Client: The target is the regulatory protein RecX from Candidatus Glomeribacter gigasporarum.

Target sequence: MSDARFAEHLVAQRAARFGVRKIIAELKQHAVDEAQLAVLSAQLRESELARARAVWQKKYGSAPKTPAERARQMRFLAMRGFEADTLHPLFKNNL

Starting antibody Fv, numbered sequentially along each chain: VH: EVQLEQSGAELMKPGASVKISCKATGYTFKKYSTEWIKQRPGHSLEWIGEIIPYDGKTYYNEKVKGKVTFTADASSNTAYMQLSSLTSEDSAVYYCARFSWALDYWGQGTTLTVSS VL: DIELTQSPATLSVTPGDSVSLSCRASQSAIWFLHWYQQKSHESPRLLIKYVKSLESGIPSRFSGSGSGTDFTLSINSVETEDFGVYFCQQSMQLPFTFGGGTKLDIK

A model of the two together, with the target as the first chain:
């Protein structure tokens, strides 16, 4: 499998469960070139809010009732690699 | 506006117990956790633990095991921290704070002095 | 537990100087890192939440950066009201922990 094809497959297998930070870190471990990383990163960032909401919906499905629960849900999604710039709007206005 | 008002300074003898209060105004007390933080002179801030009045759950720093008990009274919007078997190492300023996105509002602090 | 190490312990500056305060975590806090200011005889005040988000009412000369294990609080053109102690704090996991503080003193 070529390096470009490998990177596309890895993204396809990870994007439903993980955020851009974790996927890009994994791609870097496989020496994917900088130009391809930039393209994939931009594509992942564009869809990240929708993907974060989908992961949240599957894991929790109901909005947090307290700031403490919100923090717990945010930590789970942050560990999946979703960024603060995604999760703040998600939990503030987009659940 | 959000305000956390703590009980006044305490001078205590070793072995005694003390209860520090934290009265909340300006927000829905039951919704937010109340955090307790210790600051000894010349030391950093140390998180003691929290109480979440919504479900009554408490979480304690392992370092204070058996020393501290949290309670809350939803009817008076007041959280309490009881310290038992006091020693000179318990001499500190104790803060309560609200957790929202971070520790956004703090009480004024309660100075506890334990002396023989 | 996540241990936070702040450096320097004391920073002496003249008003108008720009400064950076370091906070290093013993394991990743991702971006669950907050900054507080404590002036003499006062309770701490929240400055920045989640690395870079300024709390309402905090002057724009304050900024934050970093991620993972290395975090920075920057003050552009220090003013006399900024002198005091600065603490970082992580909310990635319980127990919450604070750094040892950096004291910002007038030179």
């Amino acid at each position: 499998m070529s390096d470009a094809r490998f990177a596309e497959h890895l993204v396809a297998q990870r994007a439903a469960r993980f955020g851009v930070r974790k996927i890009i870190a994994e791609l870097k471990q496989h020496a994917v070139d900088e130009a391809q990383l930039a393209v994939l990163s931009a594509q992942l960032r564009e869809s990240e809010l929708a993907r974060a909401r989908a992961v949240w919906q599957k894991k929790y499905g109901s909005a947090p009732k307290t700031p403490a629960e919100r923090a717990r849900q945010m930590r789970f999604l942050a560990m999946r690699g979703f960024e603060a710039d995604t999760l703040h709007p998600l939990f503030k206005n987009n659940l | 506006e959000v305000q956390l008002e703590q009980s006044g300074a305490e001078l205590m003898k070793p072995g005694a117990s003390v209860k520090i209060s934290c009265k909340a105004t300006g927000y829905t007390f039951k919704k937010y956790s109340t955090e307790w933080i210790k600051q000894r002179p010349g030391h950093s801030l140390e998180w003691i633990g929290e109480i979440i009045p919504y479900d009554g759950k408490t979480y304690y720093n392992e370092k204070v095991k058996g020393k501290v008990t949290f309670t809350a009274d939803a009817s008076s919007n007041t959280a309490y921290m009881q310290l038992s078997s006091l020693t000179s190492e318990d001499s500190a300023v104790y803060y309560c704070a609200r957790f929202s996105w971070a520790l956004d509002y703090w009480g004024q602090g309660t100075t506890l002095t334990v002396s023989s | 537990d996540i241990e936070l190490t702040q450096s320097p312990a004391t920073l002496s500056v003249t008003p108008g100087d720009s400064v950076s305060l370091s906070c290093r975590a013993s394991q990743s806090a991702i971006w669950f890192l907050h900054w507080y200011q404590q002036k003499s005889h006062e309770s701490p005040r929240l400055l920045i939440k989640y690395v870079k988000s300024l709390e309402s009412g905090i002057p724009s000369r304050f900024s934050g950066s970093g991620s993972g294990t290395d975090f920075t609080l920057s003050i552009n053109s220090v003013e006399t009201e900024d002198f005091g102690v600065y603490f970082c704090q992580q909310s990635m996991q319980l127990p919450f922990t604070f750094g040892g503080g950096t004291k910002l003193d007038i030179k």

Consultant: Every structure and every change in binding here comes from prediction, not measurement.

Client: The first candidate swaps K to E at position 31 of VH, and K to R at position 52 and M to Y at position 92 of VL. What happens?

Consultant: At the start, VH K31 lies against the target's P67, and VL K52 forms a salt bridge with D85. VL M92 touches M79 and makes a backbone hydrogen bond to R75. The candidate is far less likely to bind, by the model. It has no reliable placement on the target, so I cannot separate the effects of the charge reversal and the larger side chains.

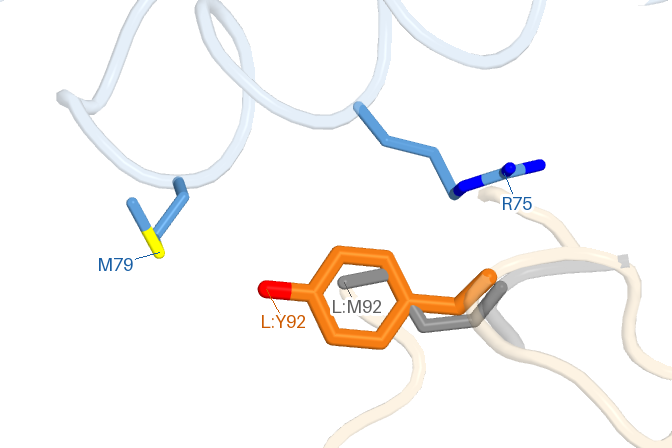
M to Y at position 92 of VL, near the target's R75 and M79, with the old side chain gray, the new one orange and target residues blue. These views use one predicted model apiece and draw its polar contacts as dashes; the text goes by what most predictions agree on, which may be fewer bonds.

Client: What about Y to G at position 32 of VH, with W to F at position 31 and F to L at position 32 of VL?

Consultant: VH Y32 rests on the target's P67. VL W31 covers M74, A78, E83, A84 and L87, while VL F32 meets M74, R75 and A78. The result is far inferior to the start by the score, and its docking is uncertain. Shrinking or removing these rings together probably sacrifices too much nonpolar surface.

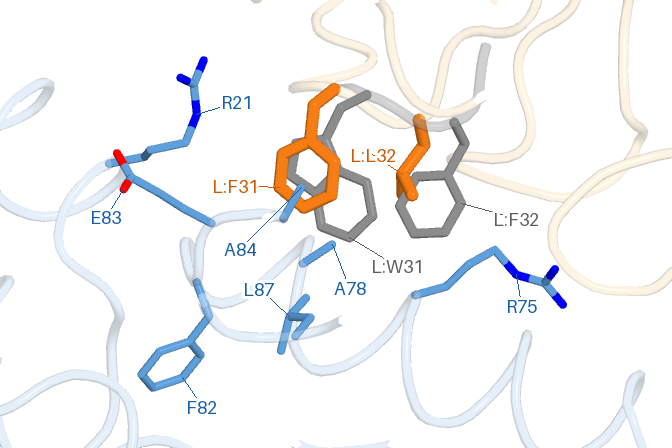
W to F at position 31 and F to L at position 32 of VL, with target residues including R75, A78 and L87.

Client: And W to N at position 31 of VL alone?

Consultant: That replaces the broad ring spanning the target's patch from M74 to L87. The swap is predicted to weaken binding greatly, and no dependable complex emerges. A small polar amide is presumably a poor cover for this largely hydrophobic surface.

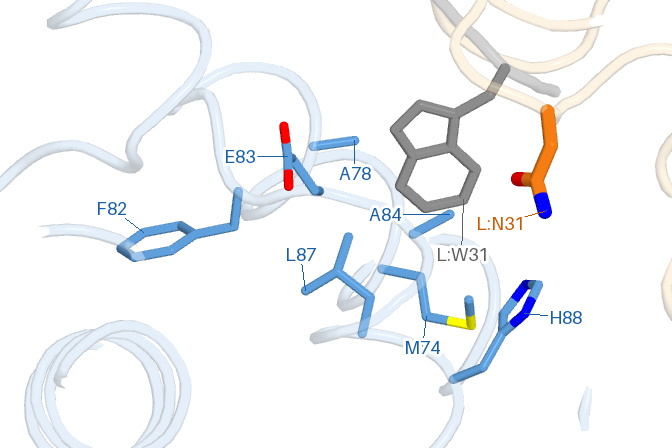
W to N at position 31 of VL, beside the target's M74, A78, A84 and L87.

Client: Suppose VH takes K to T at position 31 and S to N at position 100, while VL takes W to F at position 31.

Consultant: VH K31 contacts the target's P67, VH S100 only grazes P67 and R70, and VL W31 covers that same patch. This candidate is far superior by the score and becomes the working design.

VH N100 now hydrogen-bonds to R70, and VH T31 brushes K65, T66 and P67. VL F31 gives up M74 but keeps A78, E83, A84 and L87. The new hydrogen bond is a plausible source of the gain, although the swaps arrive together and none can claim it alone.

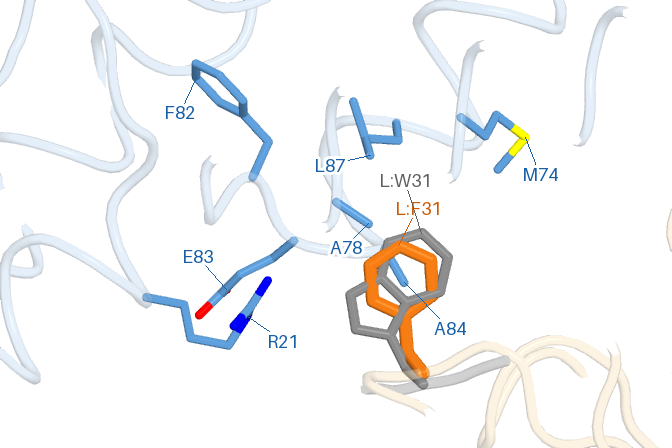
W to F at position 31 of VL, among the target's M74, A78, E83, A84 and L87.

Client: How does N to I at position 100 of VH fare?

Consultant: N100 supplies the hydrogen bond to the target's R70. With isoleucine, the antibody is far less likely to bind, by the model, and its position on the target becomes doubtful. A branched hydrocarbon cannot accept a hydrogen bond from arginine and may also crowd the loop, which suggests that asparagine matters here.

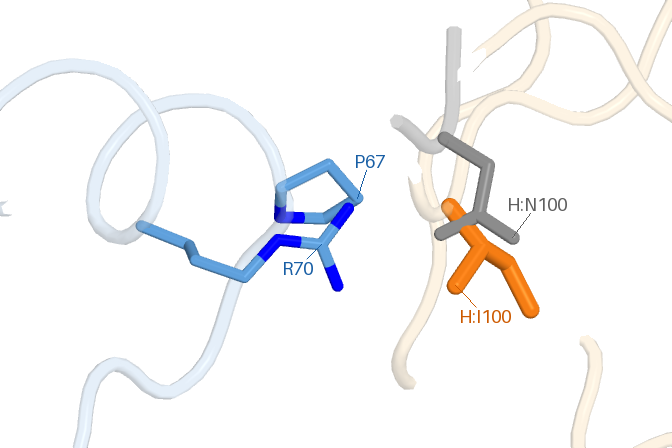
N to I at position 100 of VH, near the target's P67 and R70.

Client: Take F to H at position 99 of VH, plus K to Q at position 52 and S to V at position 53 of VL.

Consultant: In the working design, VH F99 sits against the target's P67 and A71, VL K52 pairs with D85, and VL S53 skims H88. Together the swaps are predicted to weaken binding. VL V53 makes fuller contact with H88, but VH H99 hardly reaches its partners, and VL Q52 offers D85 only a neutral hydrogen bond. Looser packing and the lost charge pairing may outweigh the added contact.

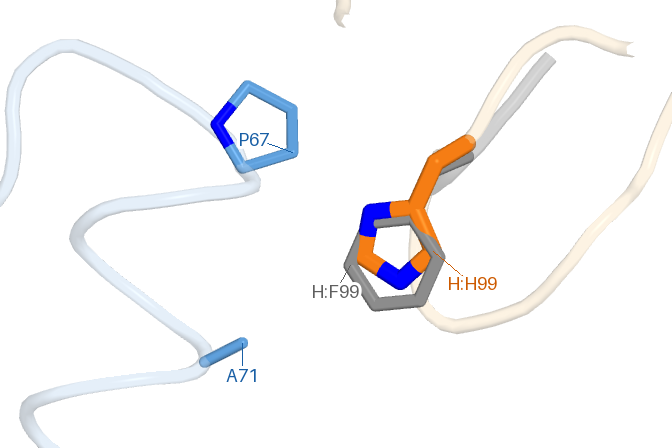
F to H at position 99 of VH, beside the target's P67 and A71.

Client: What of F to M at position 99 of VH, with F to L at position 31 and S to N at position 53 of VL?

Consultant: VH F99 meets the target's P67 and A71, VL F31 covers A78, E83, A84 and L87, and VL S53 lightly touches H88. By the score, the candidate is inferior by a wide margin.

VH M99 keeps only a faint touch on P67, and VL L31 loses A78. VL N53 settles against H88 and VH T31 against T66, while VH Y54 loses K65. Both replacements for phenylalanine are hydrophobic, so the flat shape of the rings may matter too.

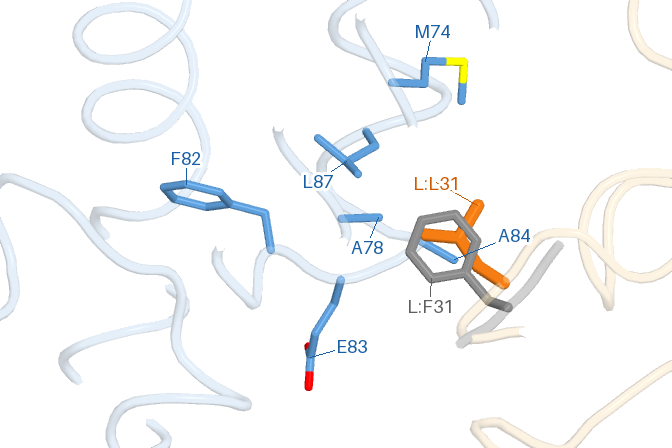
F to L at position 31 of VL, with the target's A78, E83, A84 and L87.

Client: Does S to M at position 91 of VL change anything?

Consultant: S91 hydrogen-bonds through its backbone to the target's R75. The swap is predicted to strengthen binding, so M91 joins the working design. The backbone bond persists and no new target contact appears, leaving the gain unexplained by the contacts. Methionine might support the loop from within the antibody, but that is conjecture.

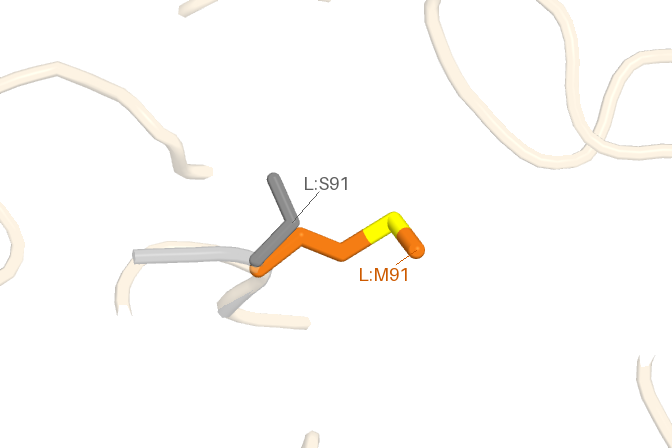
S to M at position 91 of VL, with no target residue near enough to be drawn.

Client: Consider G to D at position 56 of VH, with I to L at position 30 and F to W at position 96 of VL.

Consultant: VH G56 has no lasting contact with the target, VL I30 lies against A78 and M79, and VL F96 grazes R75. The candidate is about level by the score, and the working design stays. Each new residue repeats its predecessor's contacts, so leucine seems an adequate substitute on that nonpolar spot.

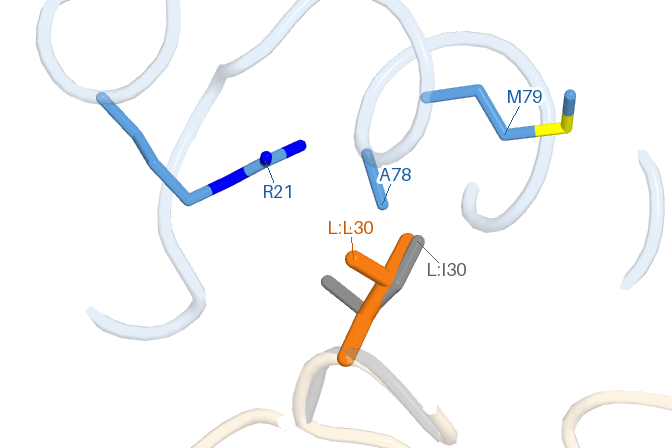
I to L at position 30 of VL, near the target's R21, A78 and M79.

Client: What if VL takes S to Y at position 53, L to R at position 94 and F to W at position 96?

Consultant: S53 just reaches the target's H88, L94 makes no consistent contact, and F96 brushes R75. This version is more likely to bind, by the model, and all three swaps enter the working design.

Y53 lies against H88 and hydrogen-bonds to D85 and the backbone of A84. W96 still only brushes R75, while R94 brings its positive charge near that arginine, which would ordinarily be unfavorable. VH F99 also picks up A68. Tyrosine's ring and hydroxyl offer the likeliest explanation, though that swap is not isolated.

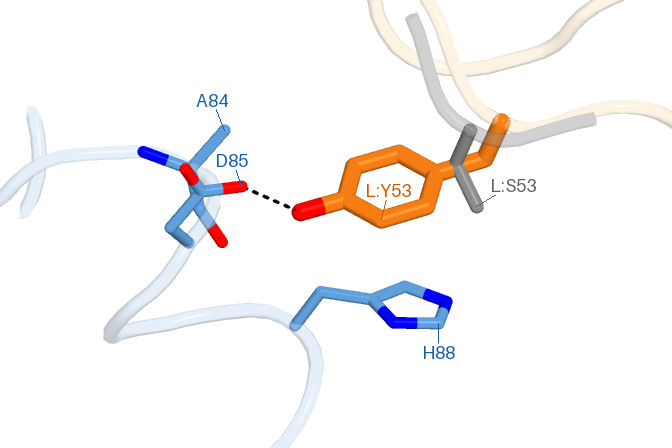
S to Y at position 53 of VL, beside the target's A84, D85 and H88.

Client: How about Y to A at position 54 and F to G at position 99 of VH, with Y to I at position 53 of VL?

Consultant: VH Y54 leans on the target's K65 and T66, VH F99 on P67, A68 and A71, and VL Y53 engages A84, D85 and H88. The candidate is inferior by the score.

VH A54 falls out of contact, VH G99 scarcely meets P67, and VL I53 touches A84 and H88 without the hydrogen bonds. Elsewhere in VL, K49 gains H88, M92 loses M79, and R94 is no longer near R75. The lost ring contacts and hydrogen bonds probably share responsibility.

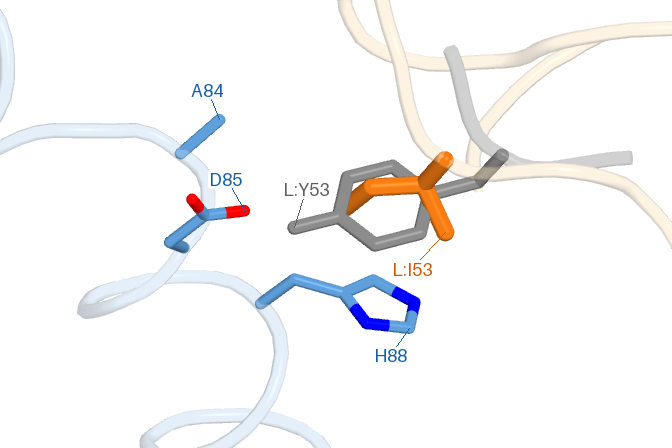
Y to I at position 53 of VL, near the target's A84, D85 and H88.

Client: And Y to S at position 32 of VH, with F to I at position 31 and Y to K at position 53 of VL?

Consultant: VH Y32 rests on the target's P67, VL F31 covers A78, E83, A84 and L87, and VL Y53 bonds to A84 and D85 beside H88. These swaps are predicted to weaken binding.

VH S32 makes only glancing contact with P67, and VL I31 retains just A78 and A84. VL K53 touches H88 but forms no salt bridge with D85. VH N100 adds a backbone hydrogen bond to R70, apparently too little to offset the missing rings.

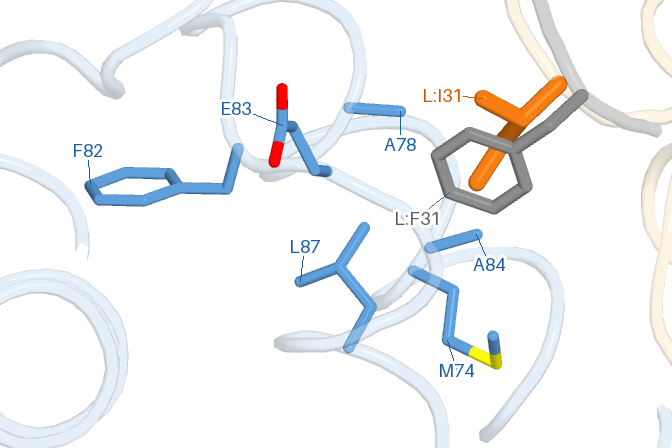
F to I at position 31 of VL, among the target's A78, E83, A84 and L87.

Client: Another candidate has I to F at position 52 of VH, with F to Q at position 31 and W to Y at position 96 of VL.

Consultant: VH I52 and VL W96 have only marginal contact with the target's A68 and R75 respectively, whereas VL F31 covers the patch around A84. By the model, this one is much less likely to bind, and it yields no trustworthy arrangement. Glutamine at VL 31 echoes the earlier asparagine, making it my main suspect, though the other swaps could contribute.

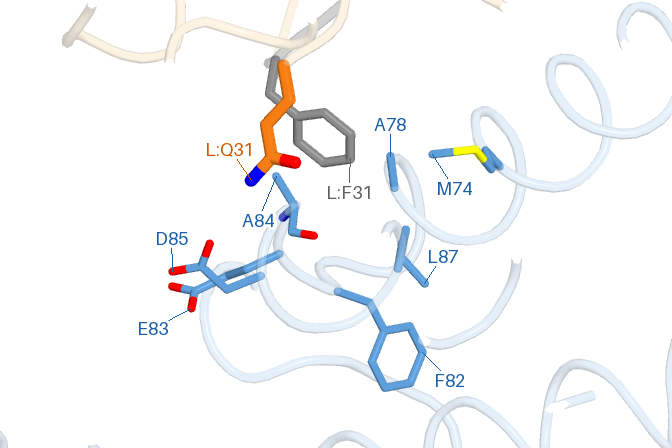
F to Q at position 31 of VL, overlaid on the earlier design's pose, with the target's A78, E83, A84 and L87.

Client: What does F to H at position 31 of VL do by itself?

Consultant: F31 contacts the target's A78, E83, A84 and L87. The swap is predicted to leave binding about unchanged, and the working design keeps phenylalanine. H31 holds only E83 and A84, so contacts alone do not explain the tie. Histidine is polar but aromatic, which suggests that a flat ring matters more here than hydrophobicity.

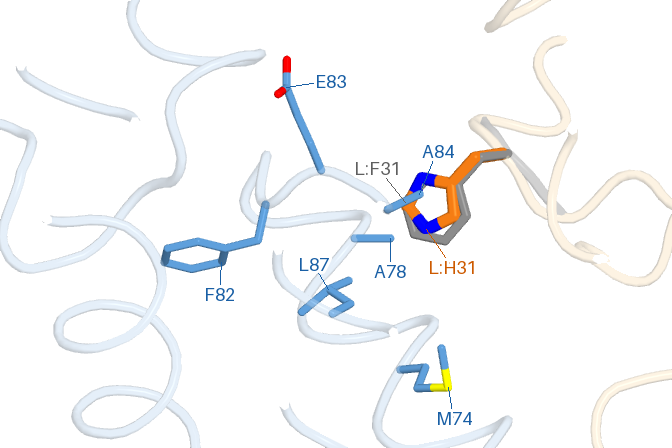
F to H at position 31 of VL, beside the target's A78, E83, A84 and L87.

Client: What follows from T to D at position 31 and F to W at position 99 of VH, with I to F at position 30 of VL?

Consultant: VH T31 skims the target's K65, T66 and P67, VH F99 meets P67, A68 and A71, and VL I30 touches A78 and M79. The combination is inferior by the score. VH D31 slips away from K65, VH W99 loses P67, and VL F30 adds R21. The larger rings may fit less well, or the new negative charge may be costly.

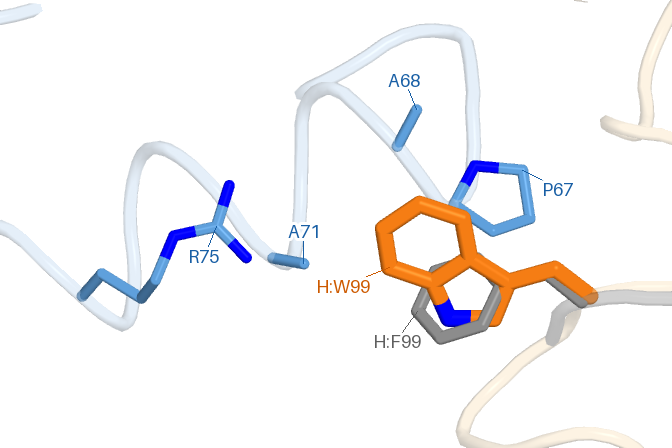
F to W at position 99 of VH, near the target's P67, A68, A71 and R75.

Client: And T to S at position 31 of VH?

Consultant: T31 has only light contact with the target's K65, T66 and P67. The candidate is about as likely to bind, by the model, and is not carried forward. S31 still brushes T66 and P67, so threonine's extra methyl group seems to contribute little.

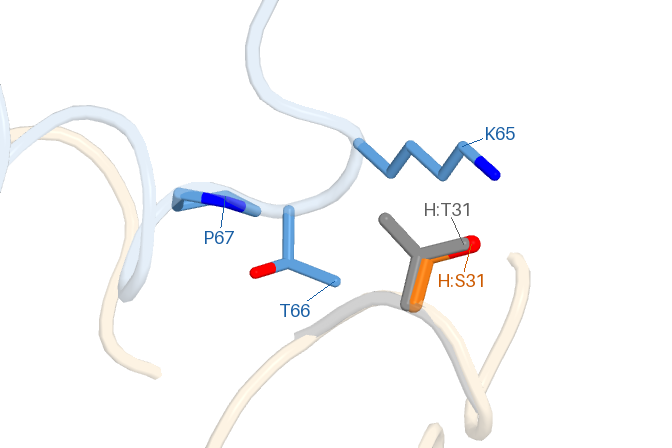
T to S at position 31 of VH, beside the target's K65, T66 and P67.

Client: Which design comes out best overall?

Consultant: The working design, carrying T31 and N100 in VH and F31, Y53, M91, R94 and W96 in VL. It is far superior to the start by the score, and its predicted interface is confident.

Final sequence: VH: EVQLEQSGAELMKPGASVKISCKATGYTFKTYSTEWIKQRPGHSLEWIGEIIPYDGKTYYNEKVKGKVTFTADASSNTAYMQLSSLTSEDSAVYYCARFNWALDYWGQGTTLTVSS VL: DIELTQSPATLSVTPGDSVSLSCRASQSAIFFLHWYQQKSHESPRLLIKYVKYLESGIPSRFSGSGSGTDFTLSINSVETEDFGVYFCQQMMQRPWTFGGGTKLDIK

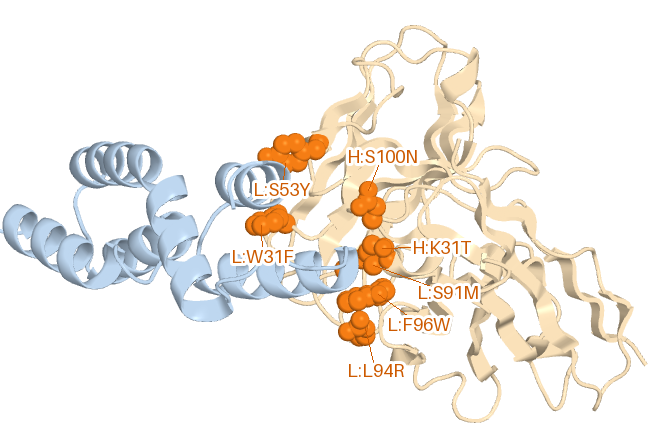
The whole final complex, with the target pale blue, the antibody pale orange and side chains that differ from the start as orange spheres.

Client: So what does this target want from a binder?

Consultant: The predictions favor aromatic rings over its exposed helical surface, with polar partners at specific points. In VH, that means Y32 and Y54 along the target's K65 to P67, F99 against P67, A68 and A71, and a hydrogen-bonding asparagine at position 100 for R70. VH W101 spans R70, M74, H88, F91 and K92, though neither it nor VL Y50, against M74 and H88, is ever varied.

In VL, they favor a ring at position 31, with phenylalanine and histidine about equal, and nonpolar I30, F32 and M92 over the stretch from M74 to M79. K52 supplies a positive charge for the target's D85, Y53 combines a ring for H88 with hydrogen bonds to A84 and D85, and methionine is preferred to serine at position 91.

The predictions argue against asparagine at VL 31 and isoleucine at VH 100. On weaker evidence from combined swaps, they also disfavor other non-aromatic residues at VL 31, replacing VH F99, and stripping several rings from the interface at once.